# Tuning an antibody against NapD

The target is NapD, a bacterial chaperone for periplasmic nitrate reductase, and the binder is an antibody Fv with heavy (HC) and light (LC) chains.

Target sequence: MIIASGHIELNTEDDMNRVLEELKRRNVEVPFYSSGKILYVVEGESERQVKIVIEKLREIEGVREVFLSYYSLDGADKGEDFEI

Starting antibody: VH: QVQLTESGPGLVAPSQSLSITCTVSGFSLTIYTVHWVRQPPGKGLEWLVVIIANGETYYNSALKSRLSISKDNSKSQVFLKMNSLQTDDTAMYYCARLGHGAYWGQGTTLTVSS VL: DIELTQSPATLSVTPGDSVSLSCRASQSVSFRLHWYQQKSHESPRLLIKYADTLASGIPSRFSGSGSGTDFTLSINSVETEDFGMYFCQQSDNGKYTFGGGTKLEIK

Predicted structure:
Amino acid sequence: MIIASGHIELNTEDDMNRVLEELKRRNVEVPFYSSGKILYVVEGESERQVKIVIEKLREIEGVREVFLSYYSLDGADKGEDFEI
Amino acid sequence: QVQLTESGPGLVAPSQSLSITCTVSGFSLTIYTVHWVRQPPGKGLEWLVVIIANGETYYNSALKSRLSISKDNSKSQVFLKMNSLQTDDTAMYYCARLGHGAYWGQGTTLTVSS
Amino acid sequence: DIELTQSPATLSVTPGDSVSLSCRASQSVSFRLHWYQQKSHESPRLLIKYADTLASGIPSRFSGSGSGTDFTLSINSVETEDFGMYFCQQSDNGKYTFGGGTKLEIK
Repeated sequence: MIIASGHIELNTEDDMNRVLEELKRRNVEVPFYSSGKILYVVEGESERQVKIVIEKLREIEGVREVFLSYYSLDGADKGEDFEI
Repeated sequence: QVQLTESGPGLVAPSQSLSITCTVSGFSLTIYTVHWVRQPPGKGLEWLVVIIANGETYYNSALKSRLSISKDNSKSQVFLKMNSLQTDDTAMYYCARLGHGAYWGQGTTLTVSS
Repeated sequence: DIELTQSPATLSVTPGDSVSLSCRASQSVSFRLHWYQQKSHESPRLLIKYADTLASGIPSRFSGSGSGTDFTLSINSVETEDFGMYFCQQSDNGKYTFGGGTKLEIK
């Protein structure tokens, strides 16, 4: 389980509903949004899956920028090389 | 597994302050958002406040002057404070992570009585 | 502030009946309306998210519809385990509101 979170900045607040609806369609968790900013959480089984979802968020009409704030490798210790 | 647990004083006199702690496990407060919700006996749910991952807070407008929320990410704890308690603040108080999945604590009862 | 008005306040039915519960918002919340079930002495349980999306682990006899200001929770063929309170909740702009609830009880 890989977890990534961050926020999306919109071009304008008028884009809020369109972007939220697209995030719903993509099954992206939105724990909070306000004033042209949307927080997101993406979970996936692989790092590549999560990165692809995040990269494609920039393609949504009305998205100005996508920021990554946190990245966690939940379950990363399951038989993989784990570095401290 | 995601778990939230509320801990509070149980009984408080009018005009005093409430302090309740929510201890979370199975998720990070640096990622997820935590809400406080209360339910008076035999009544509906009333949303109180949220603290989001970066520490910003949003309050129920009717209660904003009496509420504050804070957290300690390293201790996995969220703190609710409410001032100037009155008897109609008597309720079950829940902390919850709301979003894709909804995770609620079991609640802690507050009784405000002389 | 967005108010949510649920109707009816109480709905008395026999197991096997199909029912609809109403939630009306004082202003548009688009699709950002969610439904919860609460049984006696339990915490709320999410049933429907974003107006029409079934939450994980929830039986398919539950469904949601609506957008804007008018929302409906439907239960097809009520089972004995479904009796309890039902709340709608909106998640507009970081400030949440719950409806007053509908009690589903056995006739």

The site spans a helix from Asn17 to Lys24, a loop from Val28 to Ser35, and neighboring strands. Numbering runs sequentially along each chain, and residues without HC or LC belong to NapD.

All structures here, and all verdicts on binding, come from computation rather than measurement. Each mutant is made from, and compared with, the best design so far, called the reference.

## Around the first HC loop

Q: HC Thr33 grazes Pro31 and Phe32. What happens on changing HC threonine 33 to tryptophan?

A: The mutant is predicted to bind more weakly. It has no reliable pose, so its contacts are unknown; the large ring may simply lack room.

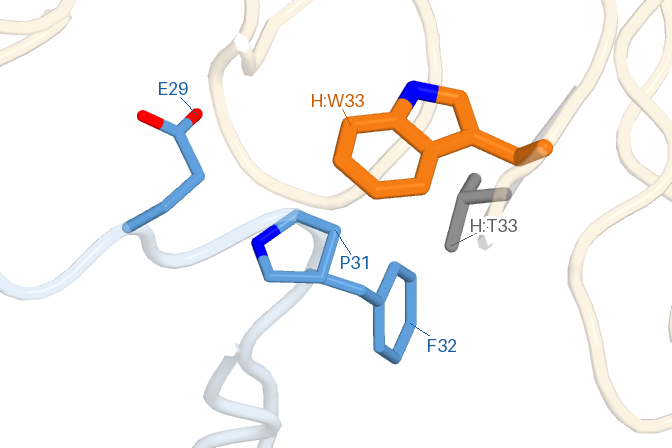
HC threonine 33 to tryptophan near Glu29, Pro31 and Phe32, with the old side chain gray, the new one orange and target residues blue. Throughout, dashed lines are the polar contacts of just the one model drawn; the description keeps to bonds found in a majority of the models.

Q: At that same spot, what about HC threonine 33 to aspartate?

A: Predicted binding is far weaker, again without a trustworthy pose. A charge beside nonpolar Pro31 and Phe32 may be costly.

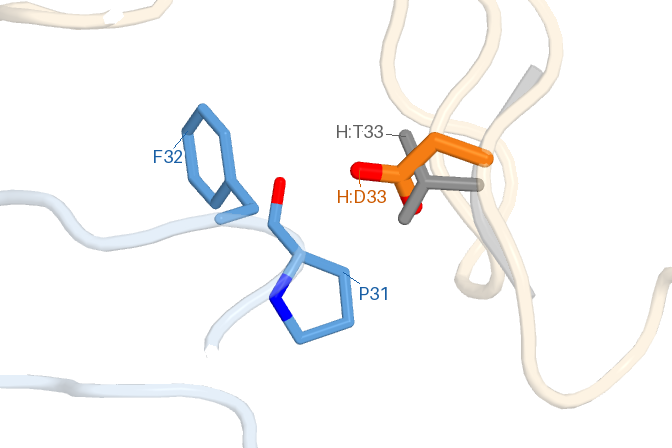
HC threonine 33 to aspartate beside Pro31 and Phe32.

Q: HC Ile31 rests on Ser5 and Val41, LC Asp52 forms a salt bridge with Lys24, and LC Asn93 brushes residues 33 to 35. What follows from HC isoleucine 31 to valine, LC aspartate 52 to lysine and LC asparagine 93 to phenylalanine?

A: This mutant is expected to bind more weakly. Its pose is uncertain. Placing lysine opposite Lys24 could turn attraction into repulsion, but no mutation is tested alone.

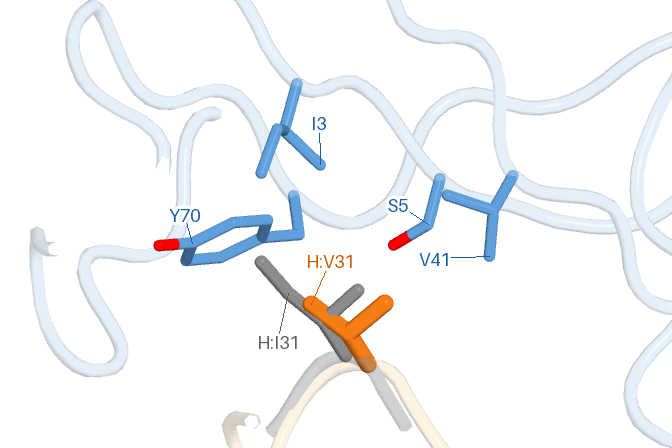
HC isoleucine 31 to valine with Ile3, Ser5, Val41 and Tyr70.

## The third HC loop and its surroundings

Q: Neither HC Gly99 nor HC Gly101 steadily touches NapD. What do HC glycine 99 to serine and HC glycine 101 to tyrosine do?

A: The mutant is predicted to bind far more tightly and becomes the reference. HC Ser99 hydrogen-bonds to Glu29 and packs against Pro31, while HC Tyr101 only skims Glu29. A hydroxyl suits a carboxylate, and replacing glycines may stiffen the loop, though the credit belongs to the pair.

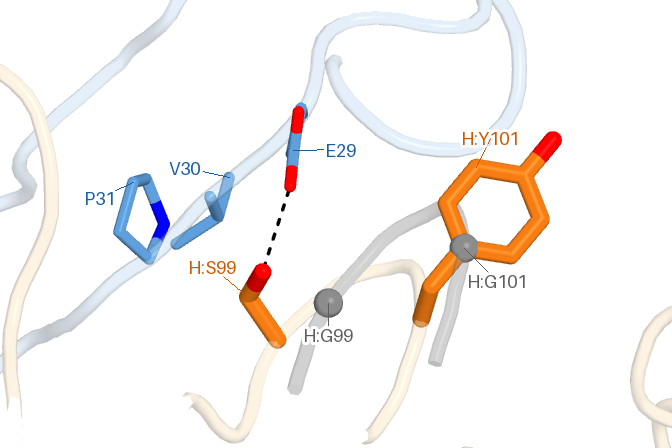
HC glycine 99 to serine and HC glycine 101 to tyrosine near Glu29, Val30 and Pro31.

Q: HC Glu56 pairs with Lys37, HC His100 leans on Glu29, and LC Ser30 hydrogen-bonds to Asn17. How do HC glutamate 56 to glycine, HC histidine 100 to asparagine and LC serine 30 to threonine fare?

A: Weaker binding is predicted. HC Asn100 adds a hydrogen bond to the Val28 backbone and LC Thr30 keeps the one to Asn17. However, the Lys37 salt bridge disappears, and LC Arg32 loses its Leu20 packing and Tyr33 hydrogen bond. These losses may outweigh the gains.

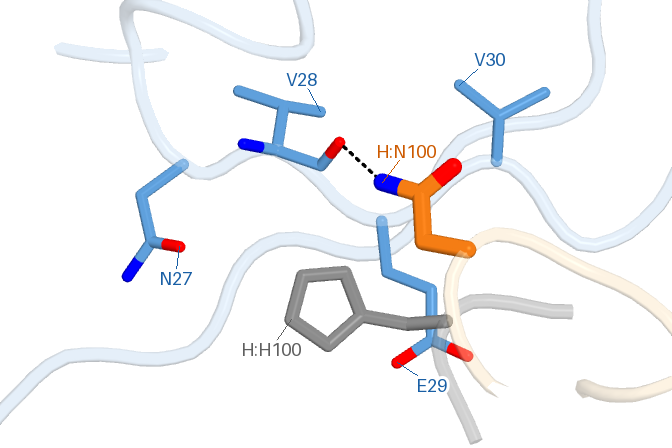
HC histidine 100 to asparagine beside Asn27, Val28, Glu29 and Val30.

Q: HC Tyr58 lies against Phe32, HC Leu98 grazes Pro31, and LC Tyr50 packs against Lys24. What comes of HC tyrosine 58 to arginine, HC leucine 98 to methionine and LC tyrosine 50 to phenylalanine?

A: The mutant is predicted to bind much more weakly. HC Arg58 and LC Phe50 keep their partners, but HC Met98 has none and HC Ile52 leaves Leu39. Arginine may suit Phe32 less than tyrosine does, although the contacts hardly explain so large a drop.

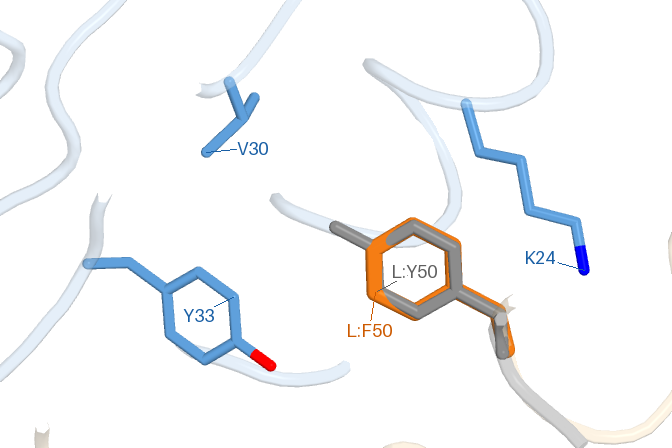
LC tyrosine 50 to phenylalanine with Lys24, Val30 and Tyr33.

Q: HC Ser99 hydrogen-bonds to Glu29 and touches Pro31. What if we change HC serine 99 to isoleucine?

A: Predicted binding weakens. Isoleucine only brushes Val30, Pro31 and Tyr33, and LC Arg32 loses its hydrogen bond to Tyr33. The missing hydroxyl is a likely cause.

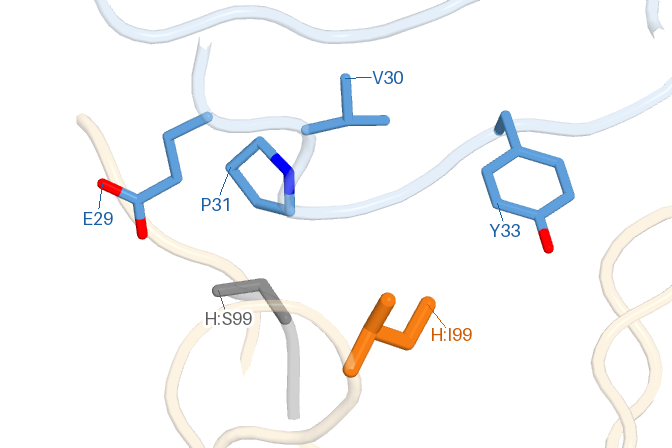
HC serine 99 to isoleucine among Glu29, Val30, Pro31 and Tyr33.

Q: And HC serine 99 to valine, a smaller branched side chain?

A: It too is predicted to bind more weakly. Valine scarcely reaches Glu29, and LC contacts with Asn17 and Lys24 shift or vanish. Both results suggest this position favors a small hydrogen-bond donor.

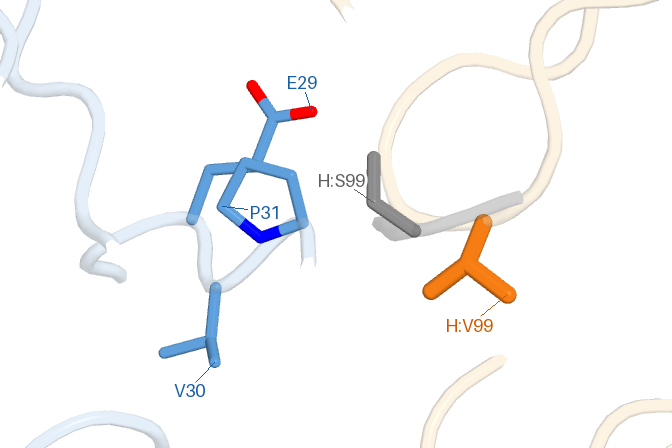
HC serine 99 to valine near Glu29, Val30 and Pro31.

Q: HC Tyr58 packs against Phe32, while HC Leu98 and HC Tyr101 graze Pro31 and Glu29, respectively. What about HC tyrosine 58 to histidine, HC leucine 98 to histidine and HC tyrosine 101 to tryptophan?

A: Binding is expected to be far weaker. HC His58 still meets Phe32, HC His98 skims Glu29, and HC Trp101 has no steady partner. Glu29 loses its contacts with HC Tyr32, HC Arg97 and HC Ser99, which plausibly explains the decline.

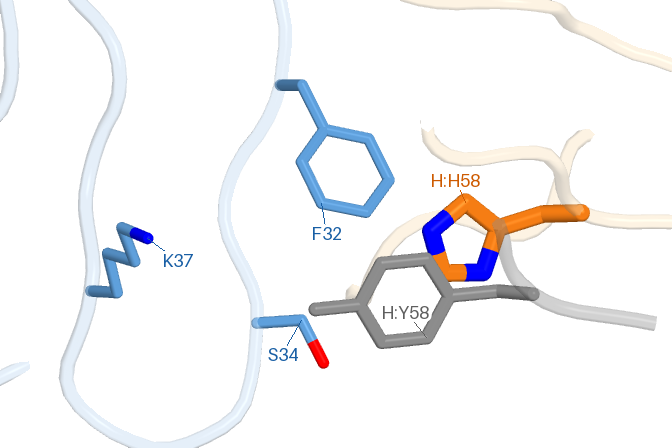
HC tyrosine 58 to histidine near Phe32, Ser34 and Lys37.

## Facing Phe32 and Tyr33

Q: In this reference, HC Thr33 lightly touches Pro31, Phe32 and Leu39. What does HC threonine 33 to tyrosine do?

A: The mutant is predicted to bind far more weakly. No dependable pose emerges. Taken with tryptophan and aspartate, this suggests a snug spot suited to something small and neutral.

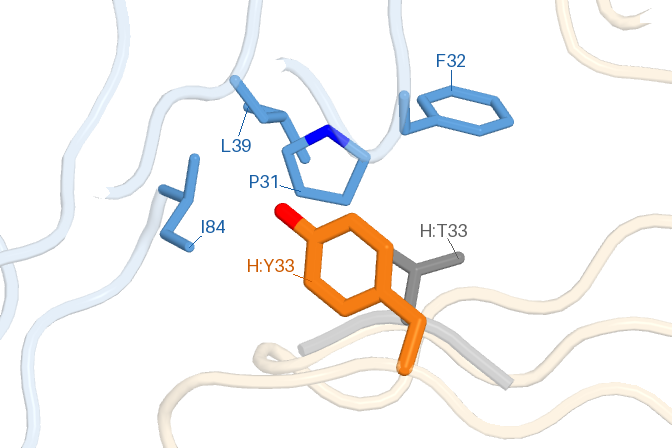
HC threonine 33 to tyrosine with Pro31, Phe32, Leu39 and Ile84.

Q: HC Thr30 touches Tyr70. LC Arg32 hydrogen-bonds to Asn17 and Tyr33 and packs against Leu20 and Tyr33, while LC Ser91 hydrogen-bonds to Tyr33. What results from HC threonine 30 to arginine, LC arginine 32 to tyrosine and LC serine 91 to lysine?

A: Much weaker binding is predicted. HC Arg30 gains a salt bridge to Asp77, and LC Lys91 bonds to Tyr33 through its backbone. Yet LC Tyr32 only packs, other LC contacts with Asn17 vanish, and HC Arg97 loses its Glu29 salt bridge. These losses probably dominate.

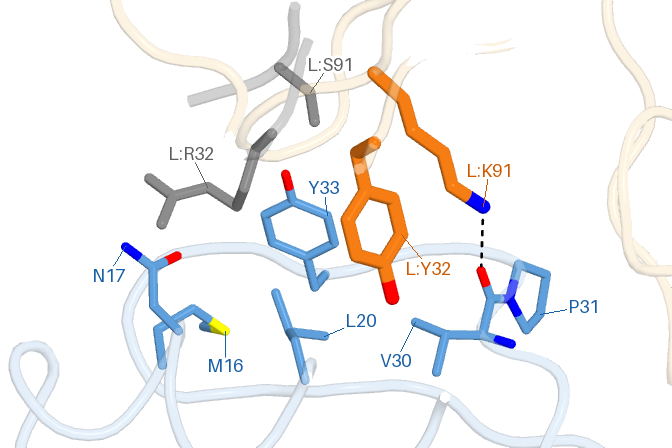
LC arginine 32 to tyrosine and LC serine 91 to lysine near Asn17, Leu20 and Tyr33.

Q: LC Ser91 hydrogen-bonds to Tyr33. What happens with LC serine 91 to glutamate alone?

A: This mutant is predicted to bind more tightly and is the new reference. LC Glu91 packs against Tyr33 and bonds to it through its backbone, and LC Tyr96 now meets Phe32. Better packing on these rings may outweigh the contacts that LC Ser30 and LC Phe31 lose with Asn17.

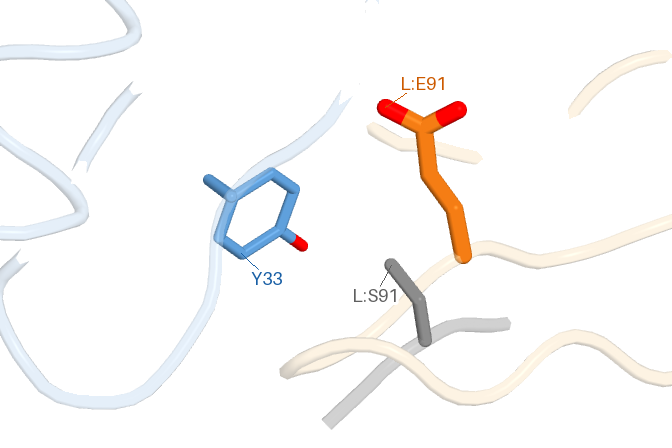
LC serine 91 to glutamate beside Tyr33.

Q: HC Arg97 now just grazes Glu29, and LC Tyr96 rests on Phe32. How do HC arginine 97 to histidine and LC tyrosine 96 to valine fare?

A: Predicted binding falls sharply. HC His97 hydrogen-bonds to Glu29, but LC Val96 has no steady contact and HC Val50 also leaves Phe32. Uncovering that ring may be costly, as may removing a positive charge near Glu29.

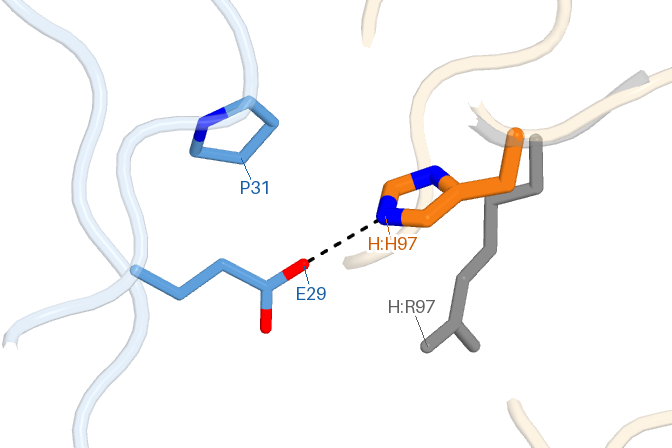
HC arginine 97 to histidine near Glu29 and Pro31.

Q: LC Gly94 makes a backbone-to-backbone hydrogen bond with Tyr33, and LC Tyr96 touches Phe32. What about LC glycine 94 to isoleucine and LC tyrosine 96 to glutamate?

A: The mutant is expected to bind far more weakly. LC Ile94 packs against Ser34 without that bond, LC Glu96 has no steady partner, and LC Glu91 stops packing against Tyr33. Despite new hydrogen bonds nearby, the aromatic pair seems less well held.

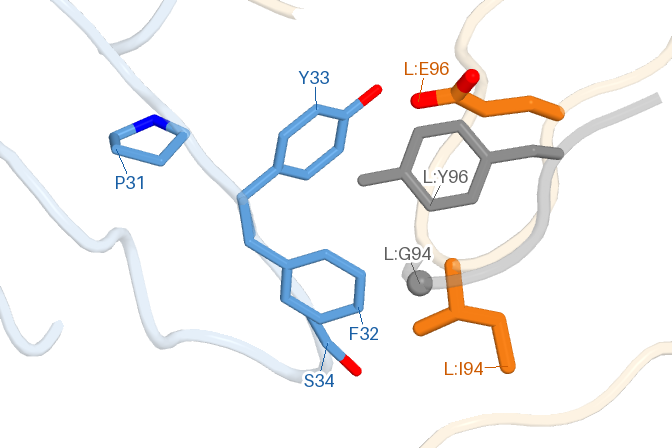
LC glycine 94 to isoleucine and LC tyrosine 96 to glutamate with Phe32, Tyr33 and Ser34.

Q: HC Ala53 has no steady contact, HC His100 hydrogen-bonds to Asn27 and leans on it and Glu29, and LC Arg32 engages Asn17, Leu20 and Tyr33. What follows from HC alanine 53 to proline, HC histidine 100 to asparagine and LC arginine 32 to lysine?

A: Tighter binding is predicted, and this mutant becomes the reference. HC Pro53 packs against Leu39, HC Asn100 hydrogen-bonds to the Val30 backbone, and LC Lys32 keeps the Asn17 bond and Tyr33 packing. HC Tyr32 also gains contacts with Glu29 and Pro31. Any of these may help; HC Asn100 appeared in a losing combination too.

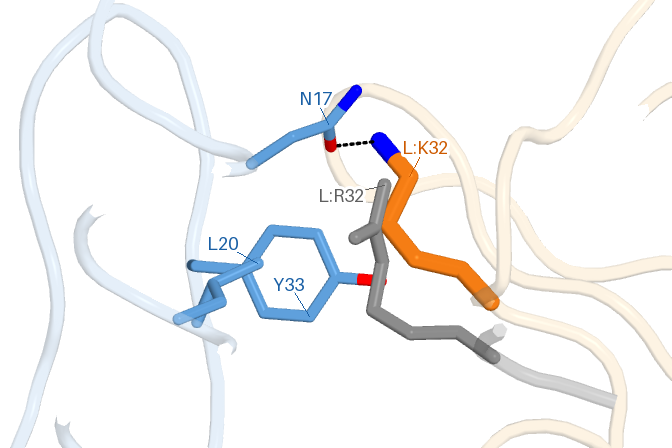
LC arginine 32 to lysine with Asn17, Leu20 and Tyr33.

## The whole interface

This last reference is the best design, with a confidently modelled interface and far tighter predicted binding than the start. It carries the mutations to HC Pro53, Ser99, Asn100 and Tyr101, and to LC Lys32 and Glu91.

Final antibody: VH: QVQLTESGPGLVAPSQSLSITCTVSGFSLTIYTVHWVRQPPGKGLEWLVVIIPNGETYYNSALKSRLSISKDNSKSQVFLKMNSLQTDDTAMYYCARLSNYAYWGQGTTLTVSS VL: DIELTQSPATLSVTPGDSVSLSCRASQSVSFKLHWYQQKSHESPRLLIKYADTLASGIPSRFSGSGSGTDFTLSINSVETEDFGMYFCQQEDNGKYTFGGGTKLEIK

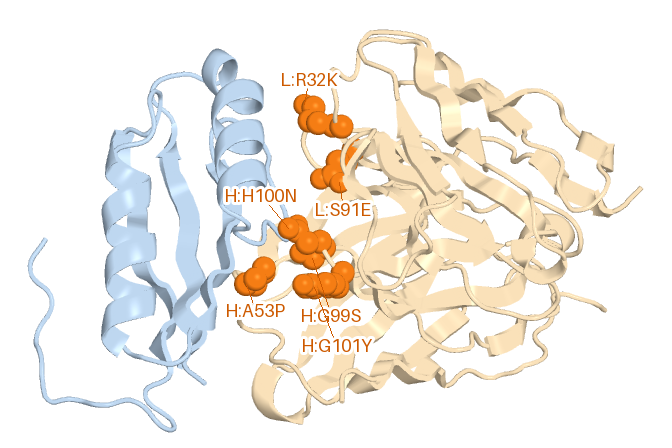
The final complex, with NapD pale blue, the antibody pale orange and side chains that differ from the start as orange spheres.

The predictions favor a firm hold on the target loop from Glu29 to Tyr33. Glu29 takes hydrogen-bond donors and a positive charge, supplied by HC Ser99, HC Tyr32 and HC Arg97. Phe32 and Leu39 take aromatic or nonpolar partners, such as HC Tyr58, HC Ile52 and HC Pro53, while Tyr33 suits the packing and hydrogen bonding of LC Glu91. On the helix, the favored designs offer Asn17 a donor at LC 32, Leu20 a ring at LC 31, and Lys24 an acid at LC 52.

The predictions argue against bulky rings or aspartate at HC 33 and branched nonpolar side chains at HC 99. Replacing HC Tyr58 or LC Tyr96 also looks risky, though that evidence comes only from combined mutations.